Mutations in a nanobody directed at a Bacillota thioredoxin family protein

The starting design is a nanobody (VHH) that sits against loops and neighboring helical residues of its target, a thioredoxin family protein from Bacillota. Every structure and outcome here reflects a computed view of the interface, not a laboratory measurement.

Target sequence: MKEITYFYLKGCPYCRKADVLIERLIGENPHFADIPITKIEESENPEIAESYDYYYVPCLWIGQEKLHEGAPTKEQMRKALERALEE

Starting binder sequence: QVQLVESGGSLVQPGGSLRLSCAASGRSLGNMIIGWFRQAPGKEREFVAAIRWRRGRTNYADSAKGRFTLSRDNTKNTVYLQMNSLKPDDTAVYYCAAAKGKSFFDDEDMYDYWGQGTQVTVSS

Here is the predicted structure of the unmutated complex.
């Protein structure tokens, strides 16, 4: 399985929604709990954030493959987690 | 800390043009979003437009698209809002705001630094 890099901002309501959706999806499929997710706050890590090509948070990546950018839905978060389980 | 000072607000006729300035000081803008909000009498403050200081990418509210243009001058640490085809509905106090990070927001609560505002009046 692959590691997800997850850019966020403190106070962002869409990021809070993404966090809730991911927790709910882990509750529905325990295999999602095994996915390593590295959360990076973009304002505290500007050099790292600038190396990725995005403009809206929450933003999820596997390496340089963008999985999601912007306001999340449950289906979008599920697809990102499923992508991380693929080989 | 960032300090923001707006200028350029005035009285204009419908169909007229006006350029607002937002001069920033206190720190480098390189990792910031600079935005404009406005508040008309009796209404909530609403997003107008924002520019990512680094690389100059812009984001406009629907009400501003096609009429308003953001630009920046790196040497003066200043953002400009060029407003064309002004309508009475554009009458408002215009505020410059800044947020740390690189992501765009139309939510005023995501902006950490605010200017005092400049009045734009479009009168018939």
């Amino acid at each position: 399985m692959k590691e997800i890099t997850y850019f966020y901002l403190k106070g962002c309501p869409y990021c809070r929604k993404a966090d809730v959706l991911i927790e709910r999806l882990i509750g529905e499929n325990p295999h999602f709990a095994d996915i390593p997710i590295t959360k990076i706050e973009e304002s505290e890590n500007p050099e790292i954030a600038e190396s990725y090509d995005y403009y809206y948070v929450p933003c999820l990546w596997i390496g340089q493959e963008k999985l999601h950018e912007g306001a999340p839905t449950k289906e979008q978060m599920r697809k990102a987690l499923e992508r991380a389980l693929e080989e | 800390q960032v300090q923001l000072v707006e200028s350029g607000g005035s009285l204009v006729q419908p169909g007229g043009s006006l350029r607002l300035s937002c001069a920033a000081s206190g720190r480098s803008l390189g990792n910031m979003i600079i935005g404009w909000f406005r508040q008309a009498p009796g209404k909530e403050r609403e997003f107008v437009a924002a520019i990512r200081w680094r690389r100059g990418r812009t984001n406009y509210a629907d009400s501003a698209k096609g009429r308003f243009t953001l630009s920046r001058d790196n040497t003066k640490n200043t953002v400009y809002l060029q407003m064309n085809s002004l309508k009475p509905d554009d009458t408002a106090v215009y505020y410059c705001a800044a947020a740390k990070g690189k992501s765009f927001f139309d939510d005023e609560d995501m902006y950490d630094y605010w200017g005092q505002g400049t009045q734009v009046t479009v009168s018939s």

Numbering is sequential along each chain rather than by an antibody scheme. In the binder's CDR3, K102 and S103 hydrogen bond to target E42, and K102 also bonds to the target backbone at A49, Y52 and Y54. Binder F104 lies against target Y55 and Y56, binder F105 against target L9, C12 and V57, and binder M110 against target G11 and C12. In CDR2, R52, R54 and R55 form salt bridges with target E50, while R52 and R57 rest on target Y55. In CDR1, N31 touches target P46. Each step mutates the binder and is compared with the parent sequence, the best design up to that point.

Step 1 combines K102R, S103L and F104L. In the model, they render the binder far less sticky toward the target, and they are discarded. The variant has no reliable placement. All three original residues hydrogen bond to the target, so disruption of that network is plausible, but no single mutation can be blamed.

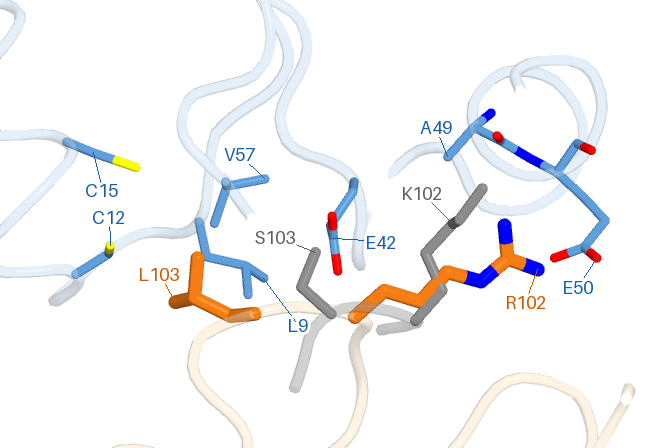
K102R and S103L are overlaid on the parent pose, with old side chains gray, new ones orange, and target residues including E42, A49 and V57 blue. Each close-up shows one of several predicted models, with close polar atoms joined by dashes; the text follows the consensus of the predictions, so the two can differ.

Step 2 introduces R55K, S103V and F105L. This variant is predicted to lose a great deal of affinity and is dropped, with its binding position left uncertain. Lysine keeps the charge facing target E50, valine removes the hydroxyl beside target E42, and leucine offers less surface to target L9, C12 and V57. Their effects cannot be separated.

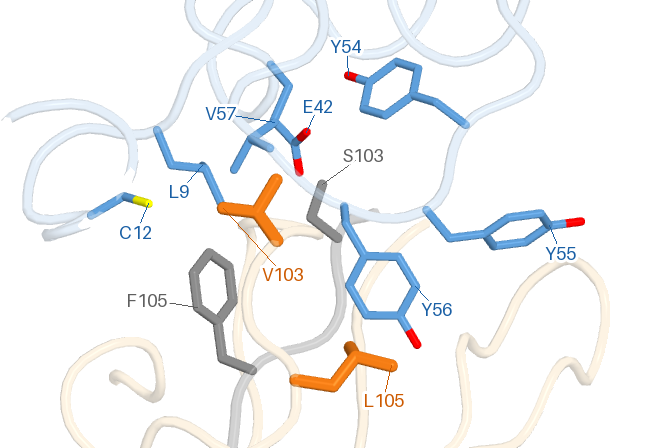
S103V and F105L are overlaid on the parent pose near target L9, C12, E42 and V57.

Step 3 makes R52F. The predicted result is a large setback, and the parent sequence stays. Arginine pairs with target E50 and leans on target Y55, whereas the phenylalanine variant cannot be placed with confidence. The mutation both removes a charge and adds a rigid, bulky ring, which may fit poorly here.

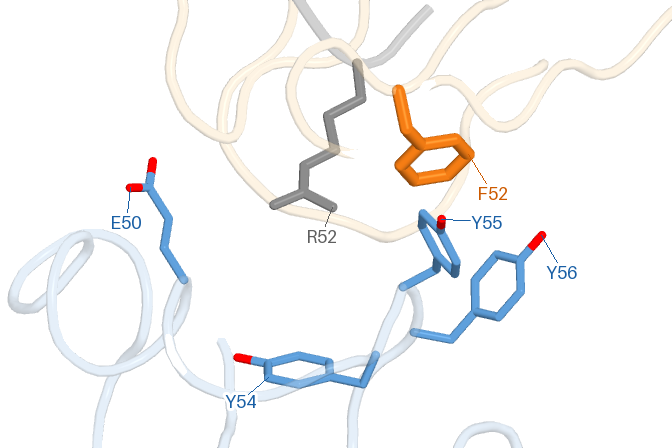
R52F is shown with target E50, Y54, Y55 and Y56.

Step 4 makes S103Q, which is expected to strongly disfavor complex formation and is not kept. Serine bonds to target E42 through both backbone and side chain while nestling against target Y56 and V57. No dependable arrangement emerges for glutamine. It can also form hydrogen bonds, so its greater length is the likelier problem.

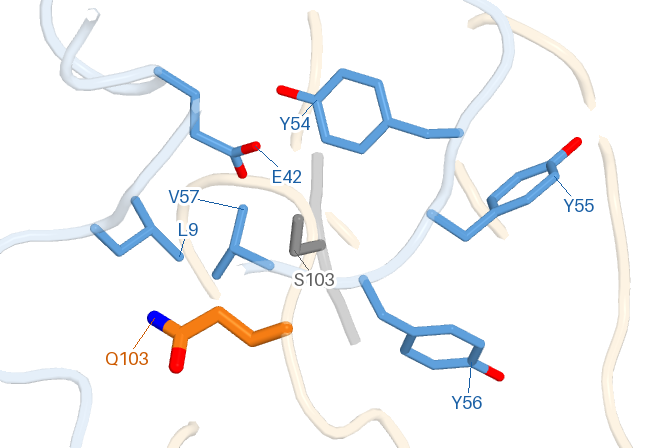
S103Q is shown with target residues including E42, Y56 and V57.

Step 5 makes F104I. Under this mutation, predicted affinity moves sharply downward, so phenylalanine is retained. The original residue packs against target Y55 and Y56 and shares a backbone hydrogen bond with Y55. The variant's contacts are unresolved, but the result suggests that a branched aliphatic group cannot replace a flat ring beside these tyrosines.

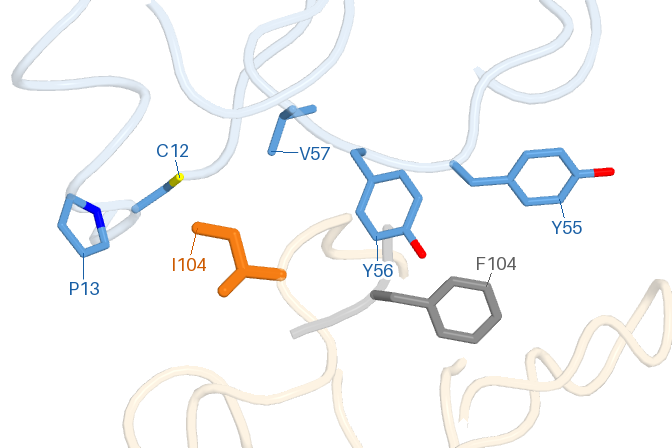
F104I is overlaid on the parent pose near target C12, P13, Y55, Y56 and V57.

Step 6 combines G30I, N31H and R57V. Together they render the modelled binder stickier toward the target, and the variant becomes the parent sequence. Binder H31 keeps the contact with target P46 and adds a hydrogen bond to target E47. Binder V57 rests on target Y55 as arginine did, and position 30 makes no lasting contact in either form. The new bond is a plausible contributor, although none of these mutations is tested alone.

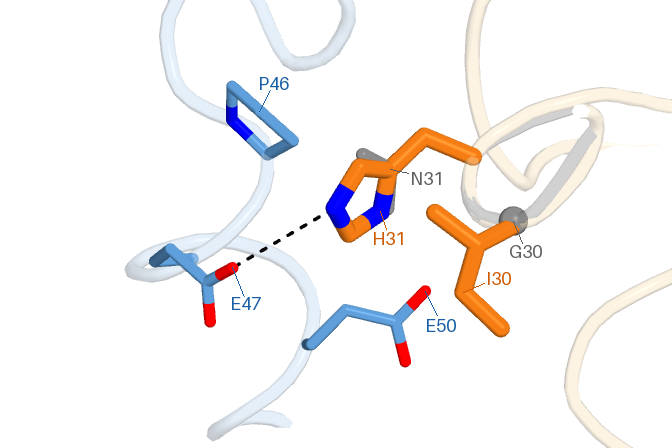
N31H and G30I are shown with target P46, E47 and E50.

Step 7 makes A99L in CDR3. This variant gains predicted affinity and is carried forward. Alanine has no consistent contact, and leucine only grazes target L9. However, the adjacent binder residue K100 now packs against target S43 and hydrogen bonds to its backbone. Leucine may therefore act indirectly, by settling the loop into a more suitable shape.

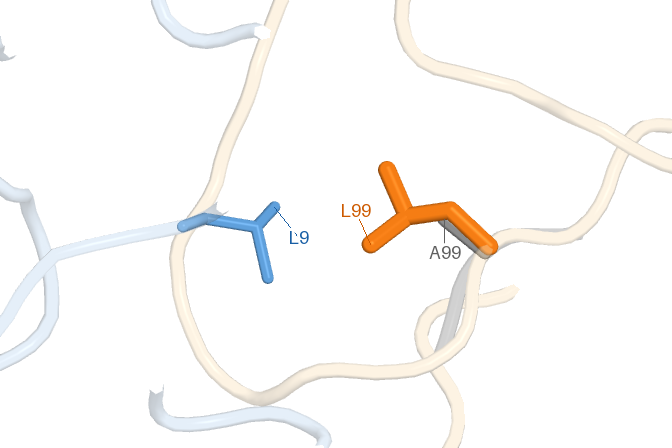
A99L is shown with target L9.

Step 8 combines V57R, L99K and F104V. The prediction is a large setback, and none is kept. Binder R57 gains a salt bridge to target D53 and a hydrogen bond to target Y55, while K99 only brushes target L9 and E42. Binder V104 keeps its backbone bond to target Y55 but packs against target L9 instead of the tyrosines. Elsewhere, the binder loses the R52 salt bridge to target E50, the K100 bond to target S43 and the F105 contact with target L9. The new polar contacts apparently do not compensate.

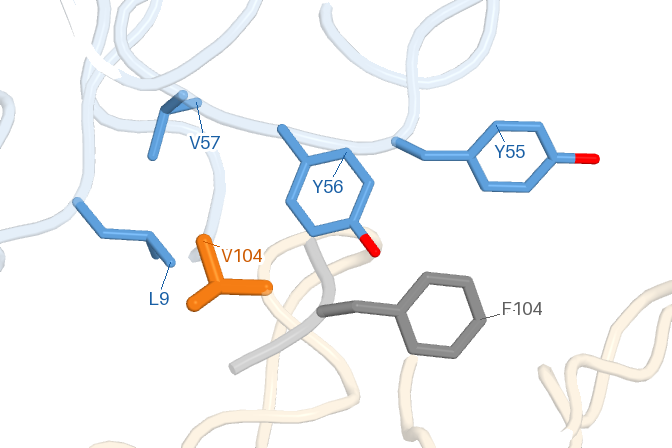
F104V is shown with target L9, Y55, Y56 and V57.

Step 9 makes G101R. In the model, this renders the binder much less sticky, and glycine stays. Glycine makes only glancing contact with target E42 and S43, and the arginine variant finds no trustworthy placement. Although a positive charge near a glutamate looks attractive, the loop may need glycine's small size or backbone freedom.

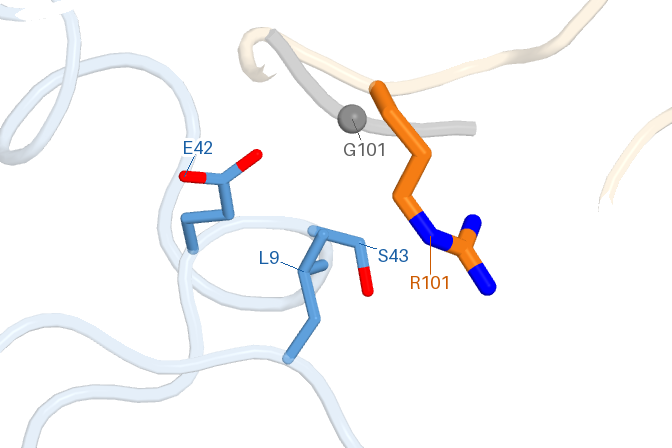
G101R is shown with target L9, E42 and S43.

Step 10 makes R52N. The variant gains computed affinity and becomes the parent sequence. Asparagine still rests on target Y55 but gives up arginine's salt bridge to target E50 and its hydrogen bond to the backbone of target Y54. Binder R54 and R55 regain the E50 salt bridges seen in the starting design, and R55 also bonds to that residue's backbone. A compact polar residue may let these arginines engage with less crowding. Because R52F also removes the charge, its poor result more likely reflects the ring, though its parent sequence differs.

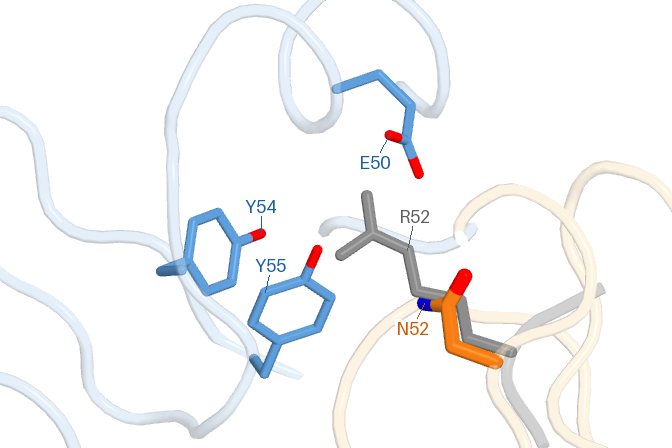
R52N is shown with target E50, Y54 and Y55.

Step 11 makes F104D, which is predicted to strongly disfavor complex formation and is discarded. No reliable complex is available to inspect. Aspartate removes the ring that lies against target Y55 and Y56 and brings a charge that is costly to bury. As with isoleucine, lost aromatic packing is a reasonable explanation.

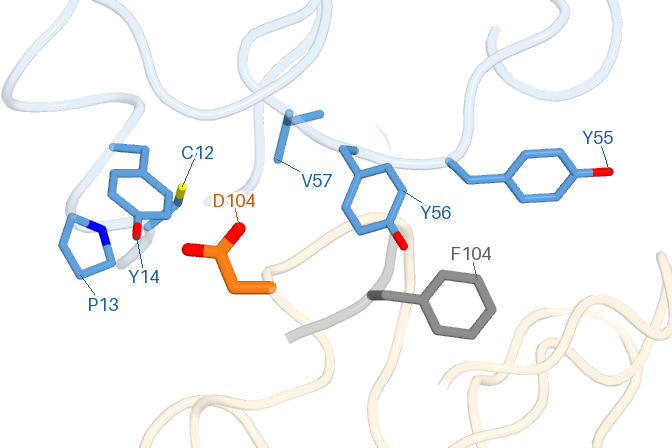
F104D is overlaid on the parent pose near target residues including P13, Y55 and Y56.

Step 12 makes D106E. Under this mutation, predicted affinity hardly moves, and the parent sequence is retained. Neither acidic residue makes lasting contact with the target. Binder H31 and R54 lose their hydrogen bond and salt bridge, respectively, to target E47. The local contacts do not explain these losses, but the outcome hints that the E47 interactions are dispensable.

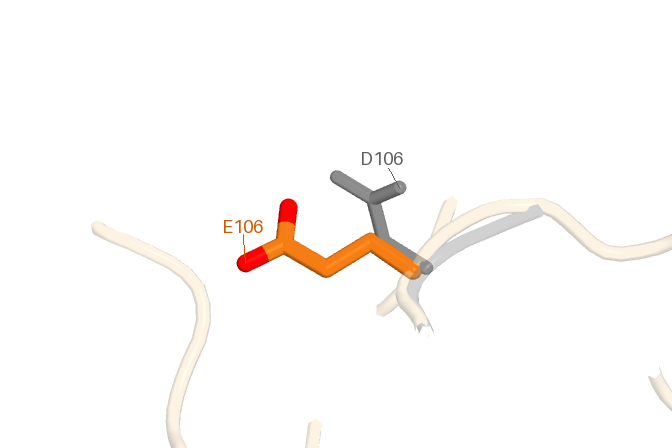
D106E is shown with no target residue close enough to be drawn.

Step 13 makes S103K. The computed result is a large setback, so serine remains. Lysine could in principle pair with target E42, yet the variant has no well-defined binding position. As with glutamine, a long side chain probably cannot fit where serine tucks against target Y56 and V57.

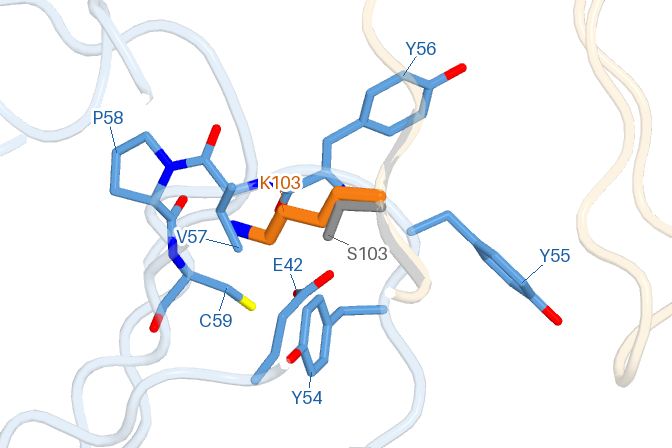
S103K is overlaid on the parent pose near target residues including E42, Y56 and V57.

Step 14 combines K102S, F104K and F105R. The set is expected to strongly disfavor complex formation and is dropped. Its contacts cannot be assigned reliably. Serine lacks lysine's reach toward the target backbone, and two positive side chains replace the rings against target Y55, Y56, L9, C12 and V57. Any of these changes could contribute.

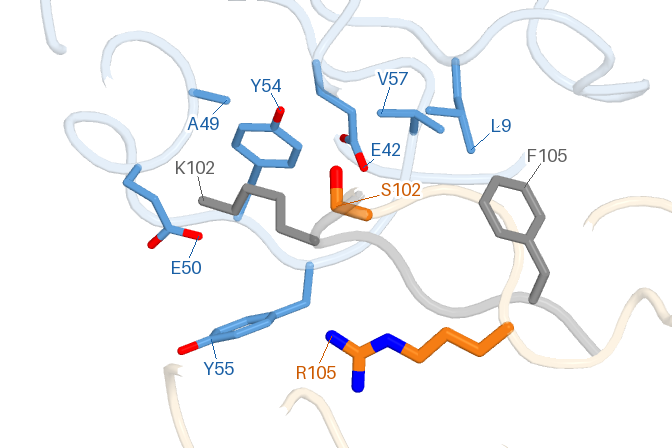
K102S and F105R are overlaid on the parent pose near target residues including L9, A49, Y54 and V57.

Step 15 makes K102I. Predicted affinity moves steeply downward, and the mutation is not kept. Lysine's amino group can donate hydrogen bonds to backbone carbonyls, which suits its contacts with target A49, Y52 and Y54. The isoleucine side chain has no donor, which may explain why the variant settles into no convincing position.

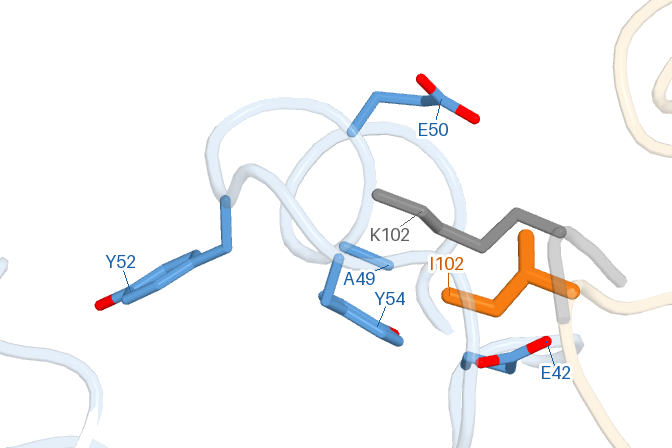
K102I is overlaid on the parent pose near target E42, A49, E50, Y52 and Y54.

Step 16 combines G101S, S103T and F104Y. They are predicted to render the binder far less sticky and are discarded, with the bound arrangement unresolved. Each adds only a small group, and both the hydroxyl facing target E42 and the ring facing target Y55 and Y56 remain available. This segment seems to have little spare room, although the responsible mutation is unknown.

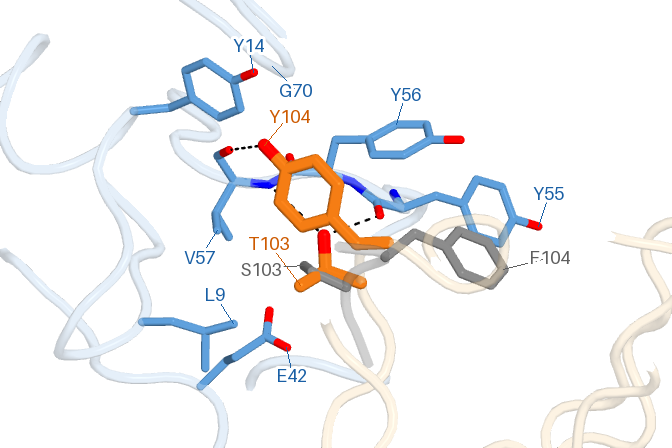
S103T and F104Y are shown with target residues including E42, Y55, Y56 and V57.

Step 17 makes K102H. The variant loses predicted affinity, and lysine is retained. Histidine keeps the backbone bond to target E42 and the bond to the backbone of target Y54, and it packs against target E42, A49, E50 and Y54. However, it loses the bonds to the target backbone at A49 and Y52. Binder H31 shifts from target E47 to E50, binder R54 loses its E47 salt bridge, and binder R55 trades its E50 salt bridge for bonds to the target backbone at Y52 and Y54. Histidine appears to replace lysine's hydrogen bonding only in part.

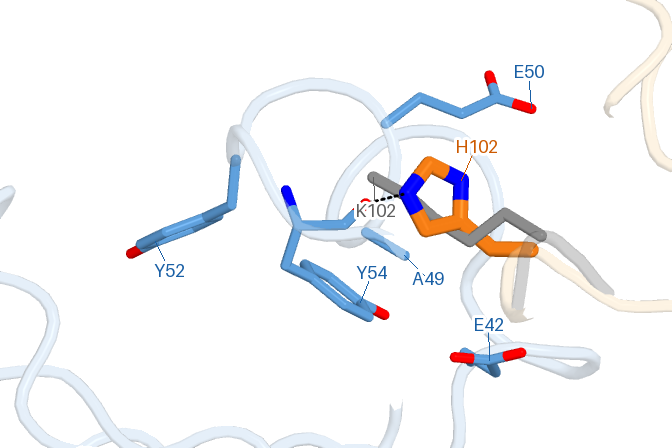
K102H is shown with target E42, A49, E50, Y52 and Y54.

The best design overall comes from step 10 and carries G30I, N31H, R52N, R57V and A99L. It is predicted to bind far better than the starting design, and its interface is modelled with confidence.

Final binder sequence: QVQLVESGGSLVQPGGSLRLSCAASGRSLIHMIIGWFRQAPGKEREFVAAINWRRGVTNYADSAKGRFTLSRDNTKNTVYLQMNSLKPDDTAVYYCAALKGKSFFDDEDMYDYWGQGTQVTVSS

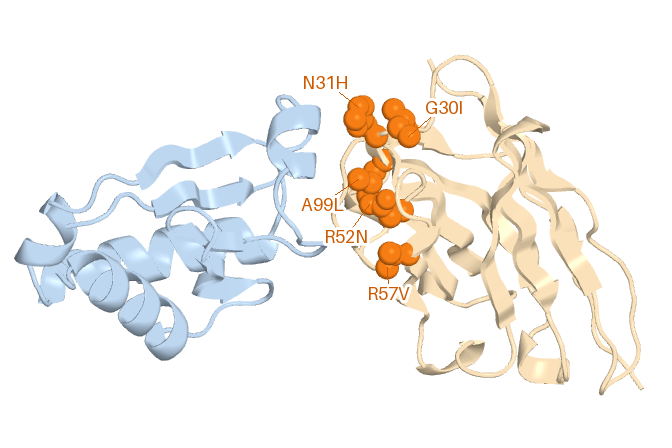
The final complex is shown with the target pale blue, the binder pale orange, and side chains that differ from the start as orange spheres.

For this target, the predictions favor an interface carried by binder positions 102 to 105. Position 102 suits a long hydrogen bond donor, lysine, that reaches the target backbone at A49, Y52 and Y54. Position 103 suits a small serine beside target E42, and position 104 a phenylalanine against target Y55 and Y56. Binder F105 covers target L9, C12 and V57 and appears worth keeping, although it is mutated only in combinations.

Around this core, the predictions favor leucine at binder position 99, glycine at 101, and a compact asparagine at 52, with binder R54 and R55 pairing with target E50. Binder I30, H31 and V57 are favored as a group. The changes to avoid are phenylalanine at 52, arginine at 101, shorter or nonpolar residues at 102, longer side chains at 103, and loss of the ring at 104, even where a new charge seems to complement the target.